Designing a helical minibinder against a Gordonia transcriptional regulator

The target is a helix-turn-helix transcriptional regulator from Gordonia, or possibly one domain of it.

Target sequence: MPTPSVHERLVSSAVTMLRTHGADGFGMAALLEHSSVARRSMYQHFPAGKSELLREATVVAGKGVCNHLAALLVEHDAMATLDLWADHWKSVLADSDYALGCPLAAASLSATEYPDAAAEAATAFDRLATIIGDALEREGHDAAQARAAGSVIVSGIEGAIIVARATKSVEPFDAFVAHTRATWGRGLPH

The run began from a three-helix binder of 66 residues.

Starting binder: MTMPEAYLKALKKQFEKVKKDGTEEDRKEMRELFEDFIRYLETEKKYYEKLKPLRDEVKELYEELK

Predicted structure:
Amino acid sequence: MPTPSVHERLVSSAVTMLRTHGADGFGMAALLEHSSVARRSMYQHFPAGKSELLREATVVAGKGVCNHLAALLVEHDAMATLDLWADHWKSVLADSDYALGCPLAAASLSATEYPDAAAEAATAFDRLATIIGDALEREGHDAAQARAAGSVIVSGIEGAIIVARATKSVEPFDAFVAHTRATWGRGLPH
Amino acid sequence: MTMPEAYLKALKKQFEKVKKDGTEEDRKEMRELFEDFIRYLETEKKYYEKLKPLRDEVKELYEELK
């Protein structure tokens, strides 16, 4: 495996800092230290600075989660995929002492300061909802209901992350998954 | 099975197809998917005890693809 480029180190560090601190919770000095990149080199890669870097970090994070879910949905139905996704977040939160959040949520909450990053988060959320909705439609659910369900599932996972971090409890995931399964997990039409 | 384990299982199925019938473009895409997954696994590295075996396996597959 090649060593990470300066560009890759900067983006990876920005994703991590979005997850731990949010978009407004860290400065360039902390980012440069985390990535082991000199300030001059950072501005050579990202001339517009932090805003350009956060936009790219949000694109990378969104592509990653969309690729993950799309690949799982080839092998699993939507409810099994939701179980895997929720269980993953429960593990991430518990193992990190609730320090790691969603980078897409972090970017979206900073639309006033970082509108380009927030726009990329919106694109990623829309794509996630579409991926899940399409899977539900392929499983036989009504197209309009499947589309709405995709949006609800993304919103529910993101909300569960936020609430879990605040309460230091993974219970919100259990509640959301149980509710969603009761509504959508009965895939047989009558 | 965890989500990262399930994702790696799916990637390995795609990898076998690429080895058998893949174009150079398919190989490039497969390489990018492995690189992205390693980045994800390394972002988790301070909590990595559970993820280290997956990361090591992805690195092996990446080298095999070359």

The site was largely helical, with target His68, Ala71, Leu72, Leu84, Trp85 and His88 forming a patch flanked by charged residues such as Arg19 and Glu75. All structures and outcomes here are a model's predictions, plausible but never checked by experiment. Each candidate was compared with the parent, the best design up to that point. Edits always refer to the binder.

1. The first candidate was Tyr40Phe/Thr43Ser/Tyr47Ser. Tyr40 had packed against target His68 and hydrogen-bonded to His88, Thr43 had grazed target Ser12 and Thr16, and Tyr47 had rested on target Ser96 and Leu100. Predicted affinity increased, and this became the parent. Phe40 packed against both histidines, Ser43 brushed target Arg19, and Ser47 hydrogen-bonded to target Asp95. Binder Glu44 now bonded to His88, perhaps making the tyrosine hydroxyl dispensable, though no edit could be credited alone.

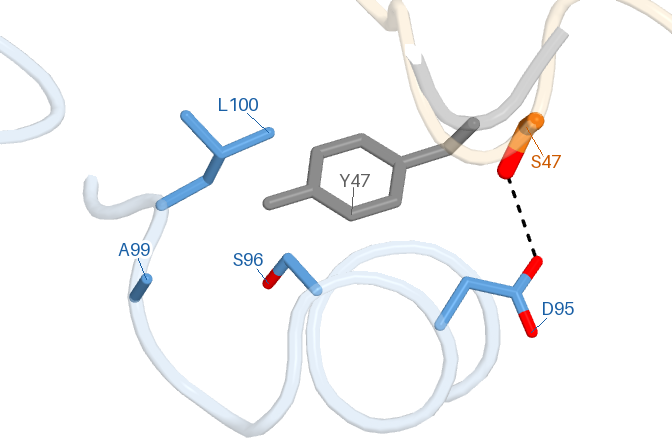
Tyr47Ser beside target Asp95, Ser96 and Leu100, with the old side chain gray, the new one orange and target residues blue. Dashes in these pictures mark polar contacts in a single prediction; only those that persist from model to model count as bonds in the text.

2. Lys45Leu/Ser47His changed a lysine with no lasting target contact and the serine bonded to target Asp95. The pair was expected to hurt badly. The model could not place the binder reliably, leaving no contacts to interpret. Histidine may have suited Asp95 poorly, but size alone seemed insufficient, since tyrosine had fitted here.

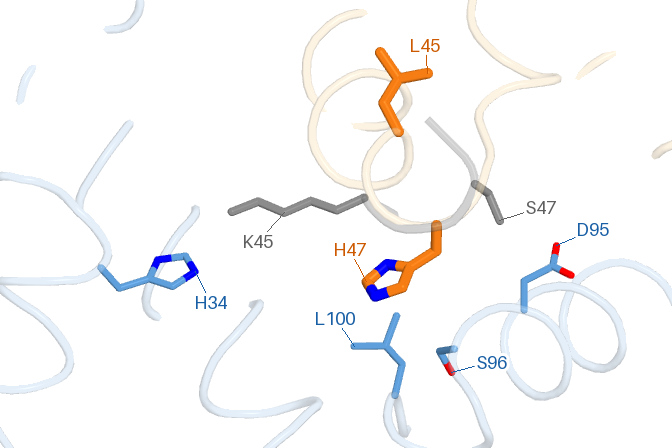
Ser47His and Lys45Leu near target His34, Asp95, Ser96 and Leu100.

3. In Leu33Asn/Glu44Arg, the leucine had packed against target Asn67, while the glutamate had formed a salt bridge with target Arg19, bonded to His88 and touched Val92. Predicted affinity decreased. The binder shifted, Asn33 only skimmed Asn67, and Arg44 turned to target Ser91 and Asp95. Its new salt bridge with Asp95 apparently did not repay the loss of the one with Arg19 and of some helix 1 packing.

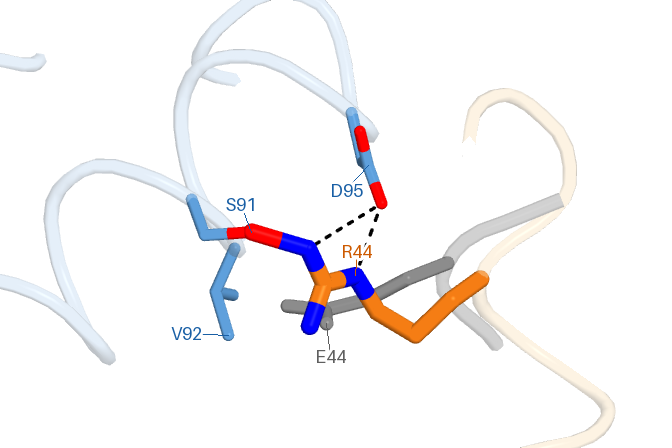
Glu44Arg near target Ser91, Val92 and Asp95, with the parent superimposed on the candidate's pose.

4. Ser47Asn/Lys59Leu replaced the partner of target Asp95 and a lysine lying against target Met1. Predicted affinity was essentially unchanged, and the parent stayed. Asn47 kept the hydrogen bond and Leu59 kept the packing, so each probably did its predecessor's job. Binder Glu44 lost its bond to target His88 at no evident net cost.

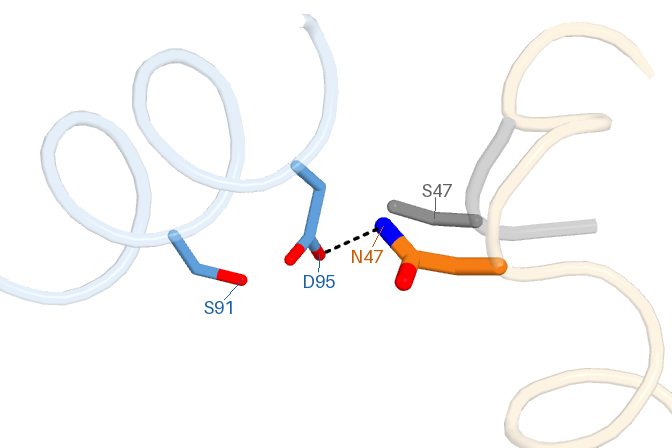
Ser47Asn beside target Ser91 and Asp95.

5. Next came Glu35Val/Ser43Asp. Glu35 had touched target Met1 and sat near the like-charged Glu8, and Ser43 had hardly reached target Arg19. The edits were expected neither to help nor to hurt, and were not kept. Val35 packed against target Met1 and Pro2, and Asp43 hydrogen-bonded to target Ser12. Removing a repulsion and adding a bond may have been offset elsewhere, as the link from binder Glu44 to target His88 again disappeared.

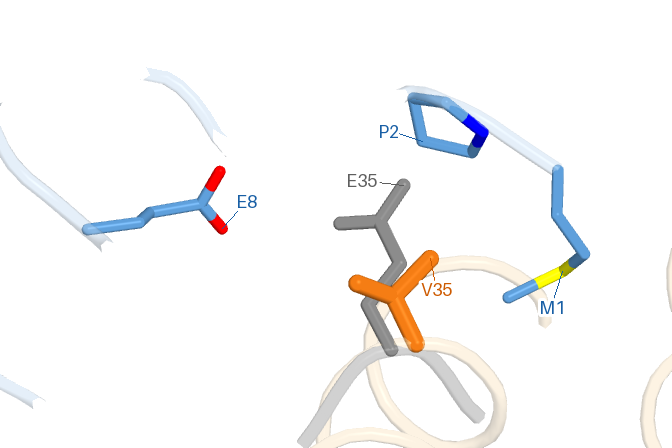
Glu35Val near target Met1, Pro2 and Glu8.

6. Thr2Ile/Glu44Thr altered a threonine that grazed target Leu84 and the glutamate paired with target Arg19. Predicted affinity fell sharply, and no dependable pose emerged. Threonine is short and uncharged, so losing the salt bridge was a plausible cause.

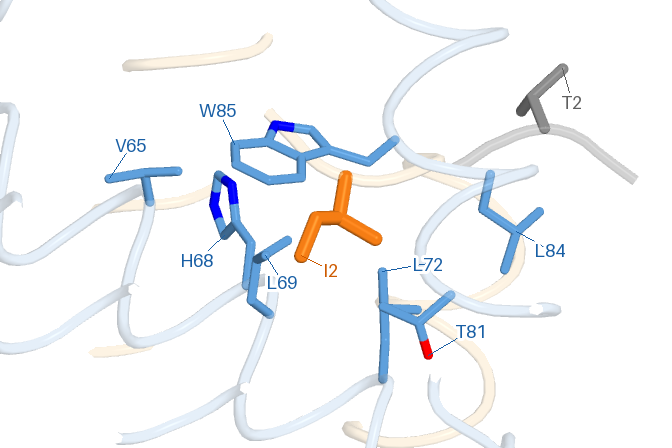
Thr2Ile near target Leu72, Thr81, Leu84 and Trp85, shown in the parent's pose.

7. Met1Tyr/Glu44Arg combined the charge reversal opposite target Arg19 with a change to the binder's first residue, which had lightly touched target His76 and Leu84. A large decrease in affinity was predicted, with the binder's position left uncertain. Arginine facing arginine probably contributed, although the milder result in candidate 3 suggested that the accompanying edit mattered too.

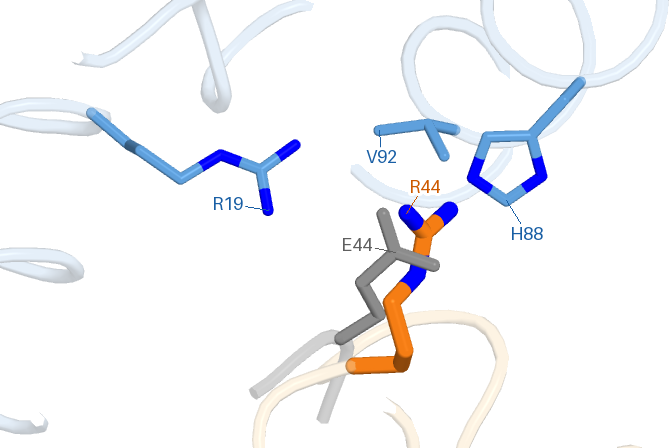
Glu44Arg near target Arg19, His88 and Val92, shown in the parent's pose.

8. In Met3Ser/Ser47Lys, the methionine had nestled among target Leu72, Leu84, Trp85 and His88, and the serine had bonded to target Asp95. This was expected to hurt severely, and the model settled on no arrangement. Serine could hardly fill that largely hydrophobic patch, which offered a likely explanation, though Lys47 could have shared the blame.

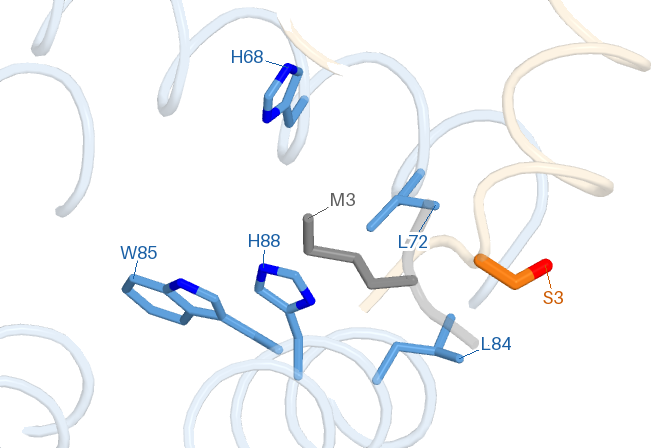
Met3Ser among target His68, Leu72, Leu84, Trp85 and His88, shown in the parent's pose.

9. Lys19Leu/Lys59Gln replaced two lysines, the first without a persistent target contact and the second packed against target Met1. Predicted affinity increased greatly, and both edits were carried forward. Leu19 still made no steady contact and Gln59 only brushed Met1, so their own contacts did not explain the gain. Elsewhere, binder Phe34 met target Met1, Phe37 packed against target His68, and Lys46 bonded to target Ser91, hinting at an indirect effect on how the helices sat.

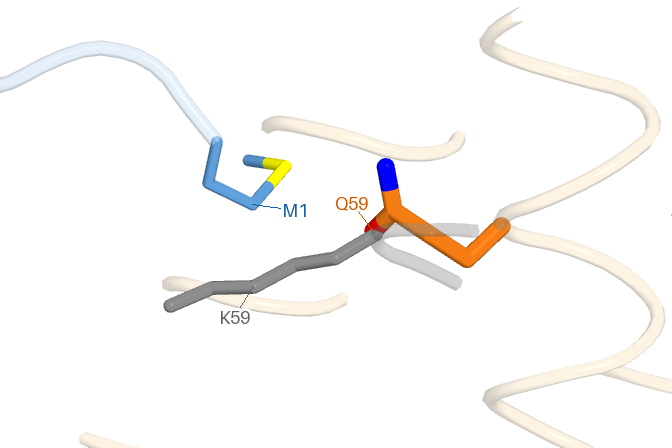
Lys59Gln beside target Met1.

10. Tyr7Phe/Gln59Thr took the hydroxyl from a ring lying on target His68 and Ala71 and shortened the residue that skimmed target Met1. Predicted affinity dropped steeply. Phe7 kept the same packing, Thr59 lost touch with the target, and binder Lys46 left target Val92. These modest changes did not account for so large a decrease.

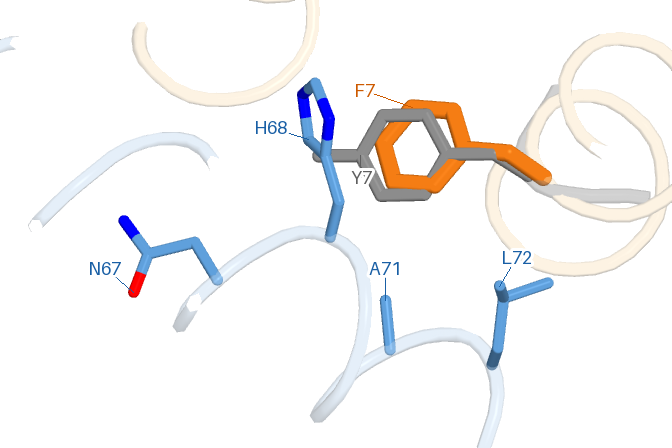
Tyr7Phe beside target Asn67, His68, Ala71 and Leu72.

11. Leu33Pro/Glu44Gly changed the helix 2 residues that met target Asn67 and, at position 44, target Arg19 and His88. The edits were expected to hurt a great deal. Neither new residue held a contact, the pose moved, and binder Phe37 came off target His68. Proline and glycine both tend to destabilize helices, which probably compounded the loss of the salt bridge.

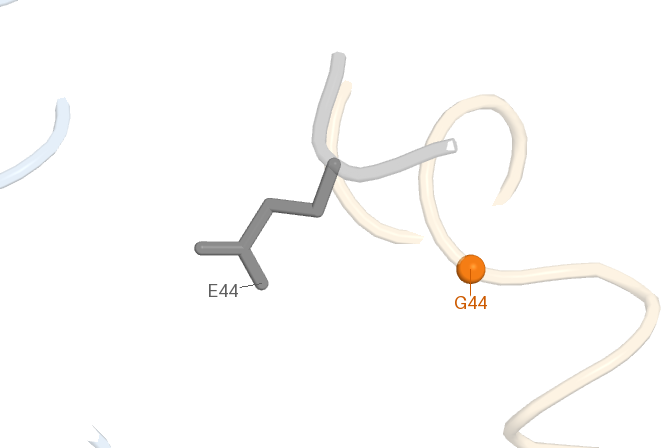
Glu44Gly, with the parent superimposed on the candidate's pose and no target residue near enough to draw.

12. For Pro4Leu/Phe37Thr, the proline had rested on target His88 and the phenylalanine on target His68. The model predicted a decrease in affinity. Leu4 still reached His88, but in a shifted pose Thr37 only grazed target Asn67 and His68. The missing aromatic ring seemed the likelier cause.

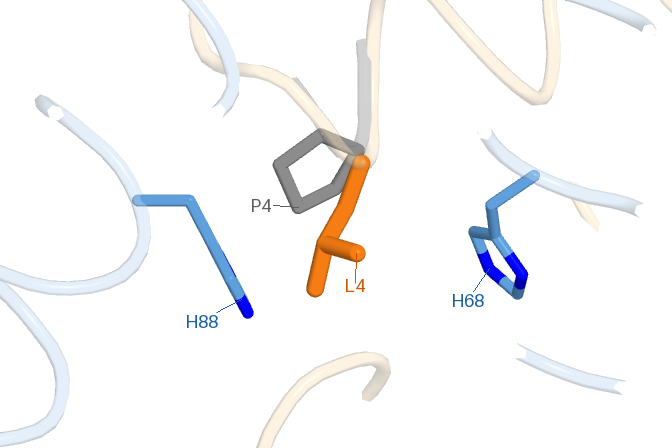
Pro4Leu beside target His68 and His88.

13. Leu33Gly/Phe37Lys replaced the side chains packed against target Asn67 and His68, respectively. Predicted affinity was much lower. The binder moved, Gly33 made no lasting contact, and Lys37 lay against Asn67 instead of His68. Again the histidine lost an aromatic partner, and glycine may have loosened the helix.

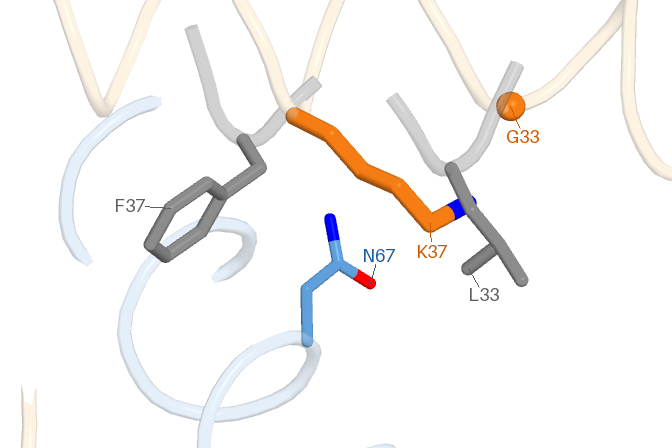
Phe37Lys and Leu33Gly near target Asn67, with the parent superimposed on the candidate's pose.

14. Lys13Arg/Phe40Leu/Glu44Met involved a salt bridge to target Glu75, a ring against target His68, and the contacts with target Arg19 and His88. Together they were expected to hurt heavily, and no trustworthy complex resulted. Arginine preserved the charge at 13, so suspicion fell more on the lost ring and carboxylate.

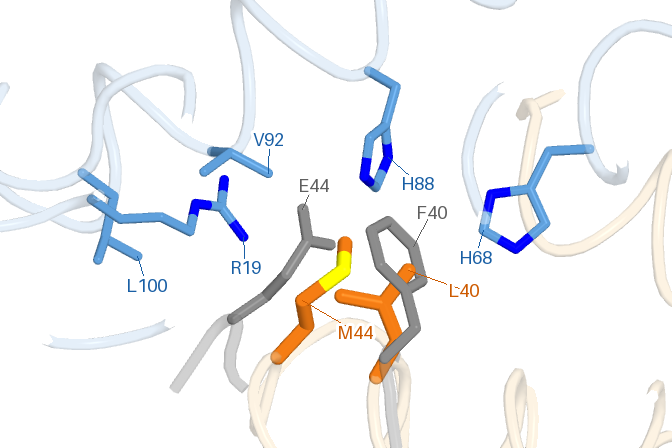
Glu44Met and Phe40Leu near target Arg19, His68, His88 and Val92, shown in the parent's pose.

15. Ala10Gly/Gln59Asn trimmed an alanine packed against target Ala71 and the glutamine at the edge of target Met1. Predicted affinity went down. Both contacts vanished, as did those of binder Lys46 with target Ser91, Val92 and Asp95. The alanine's methyl group had plausibly provided both a close fit and helix stability, though the shorter residue at 59 may also have cost something.

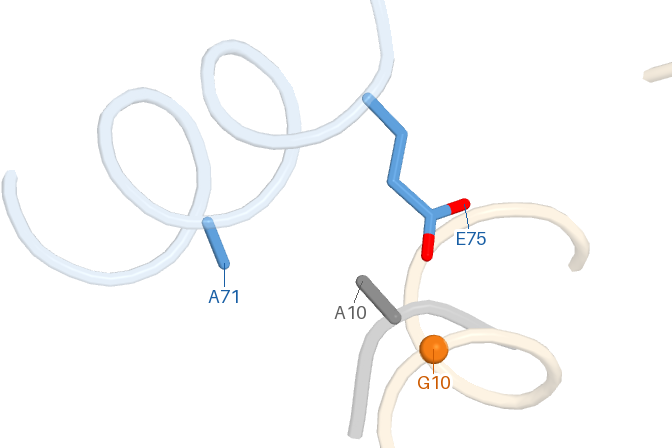
Ala10Gly beside target Ala71 and Glu75.

16. In Asp26Glu/Leu33Val, the aspartate had no regular target partner and the leucine had packed against target Asn67. The pair was expected to help and was kept. Glu26 stayed clear of the target and Val33 only brushed Asn67. As the pose shifted, binder Met3 gained target His68 and Trp85, and binder Gln14 bonded to the backbone of target Ala71. Those contacts had also appeared in candidate 13, so they were not enough alone. Here they may have paid off because Phe37 remained and position 33 stayed hydrophobic.

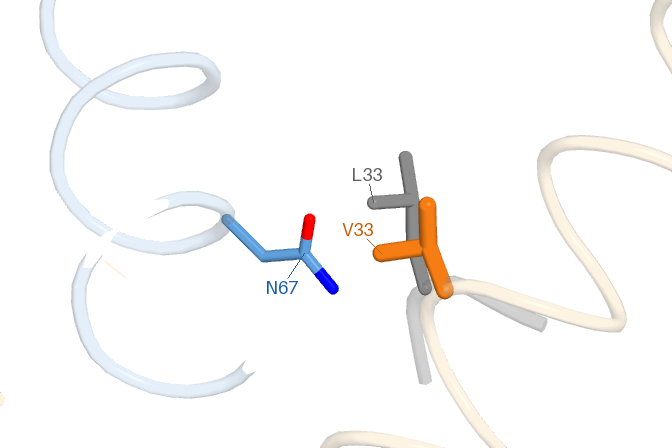
Leu33Val beside target Asn67, with the parent superimposed on the candidate's pose.

Candidate 16 was the best overall, with a confidently modelled interface and a predicted affinity far above the start. It carried Lys19Leu/Asp26Glu/Leu33Val/Tyr40Phe/Thr43Ser/Tyr47Ser/Lys59Gln.

Final binder: MTMPEAYLKALKKQFEKVLKDGTEEERKEMREVFEDFIRFLESEKKSYEKLKPLRDEVQELYEELK

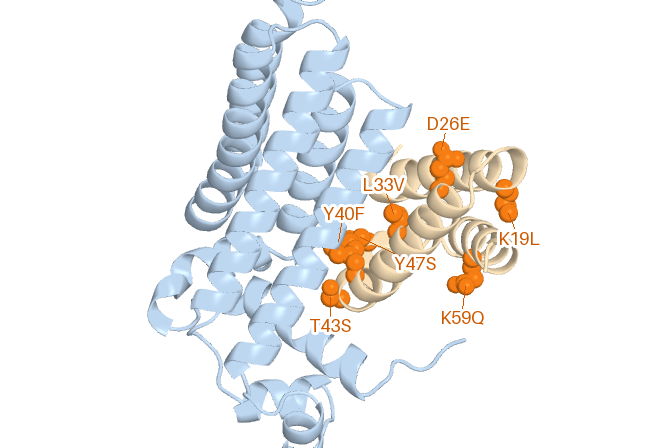
The final complex, with the target pale blue, the binder pale orange and side chains that differ from the start as orange spheres.

Since edits never came singly, the lessons for individual positions remain inferences. The predictions favored a long hydrophobic residue at binder position 3, against target Leu72, Leu84, Trp85 and His88, and aromatic rings around target His68, supplied by Tyr7, Phe37 and Phe40. They also favored a compact Ala10 against target Ala71 and an acidic Glu44 opposite target Arg19, as every candidate replacing that glutamate fared worse. At the edges of the final interface, binder Lys13 paired with target Glu75, Tyr48 bonded to target His68, and the backbone of Glu42 and Ser43 bonded to target Ser12.

Away from these anchors, the model preferred a small neutral polar residue at 47, valine or leucine at 33, and Leu19 together with Gln59. It disfavored candidates that put glycine or proline into the contacting helices, shrank Met3, removed the rings facing His68, or gave up the negative charge at 44.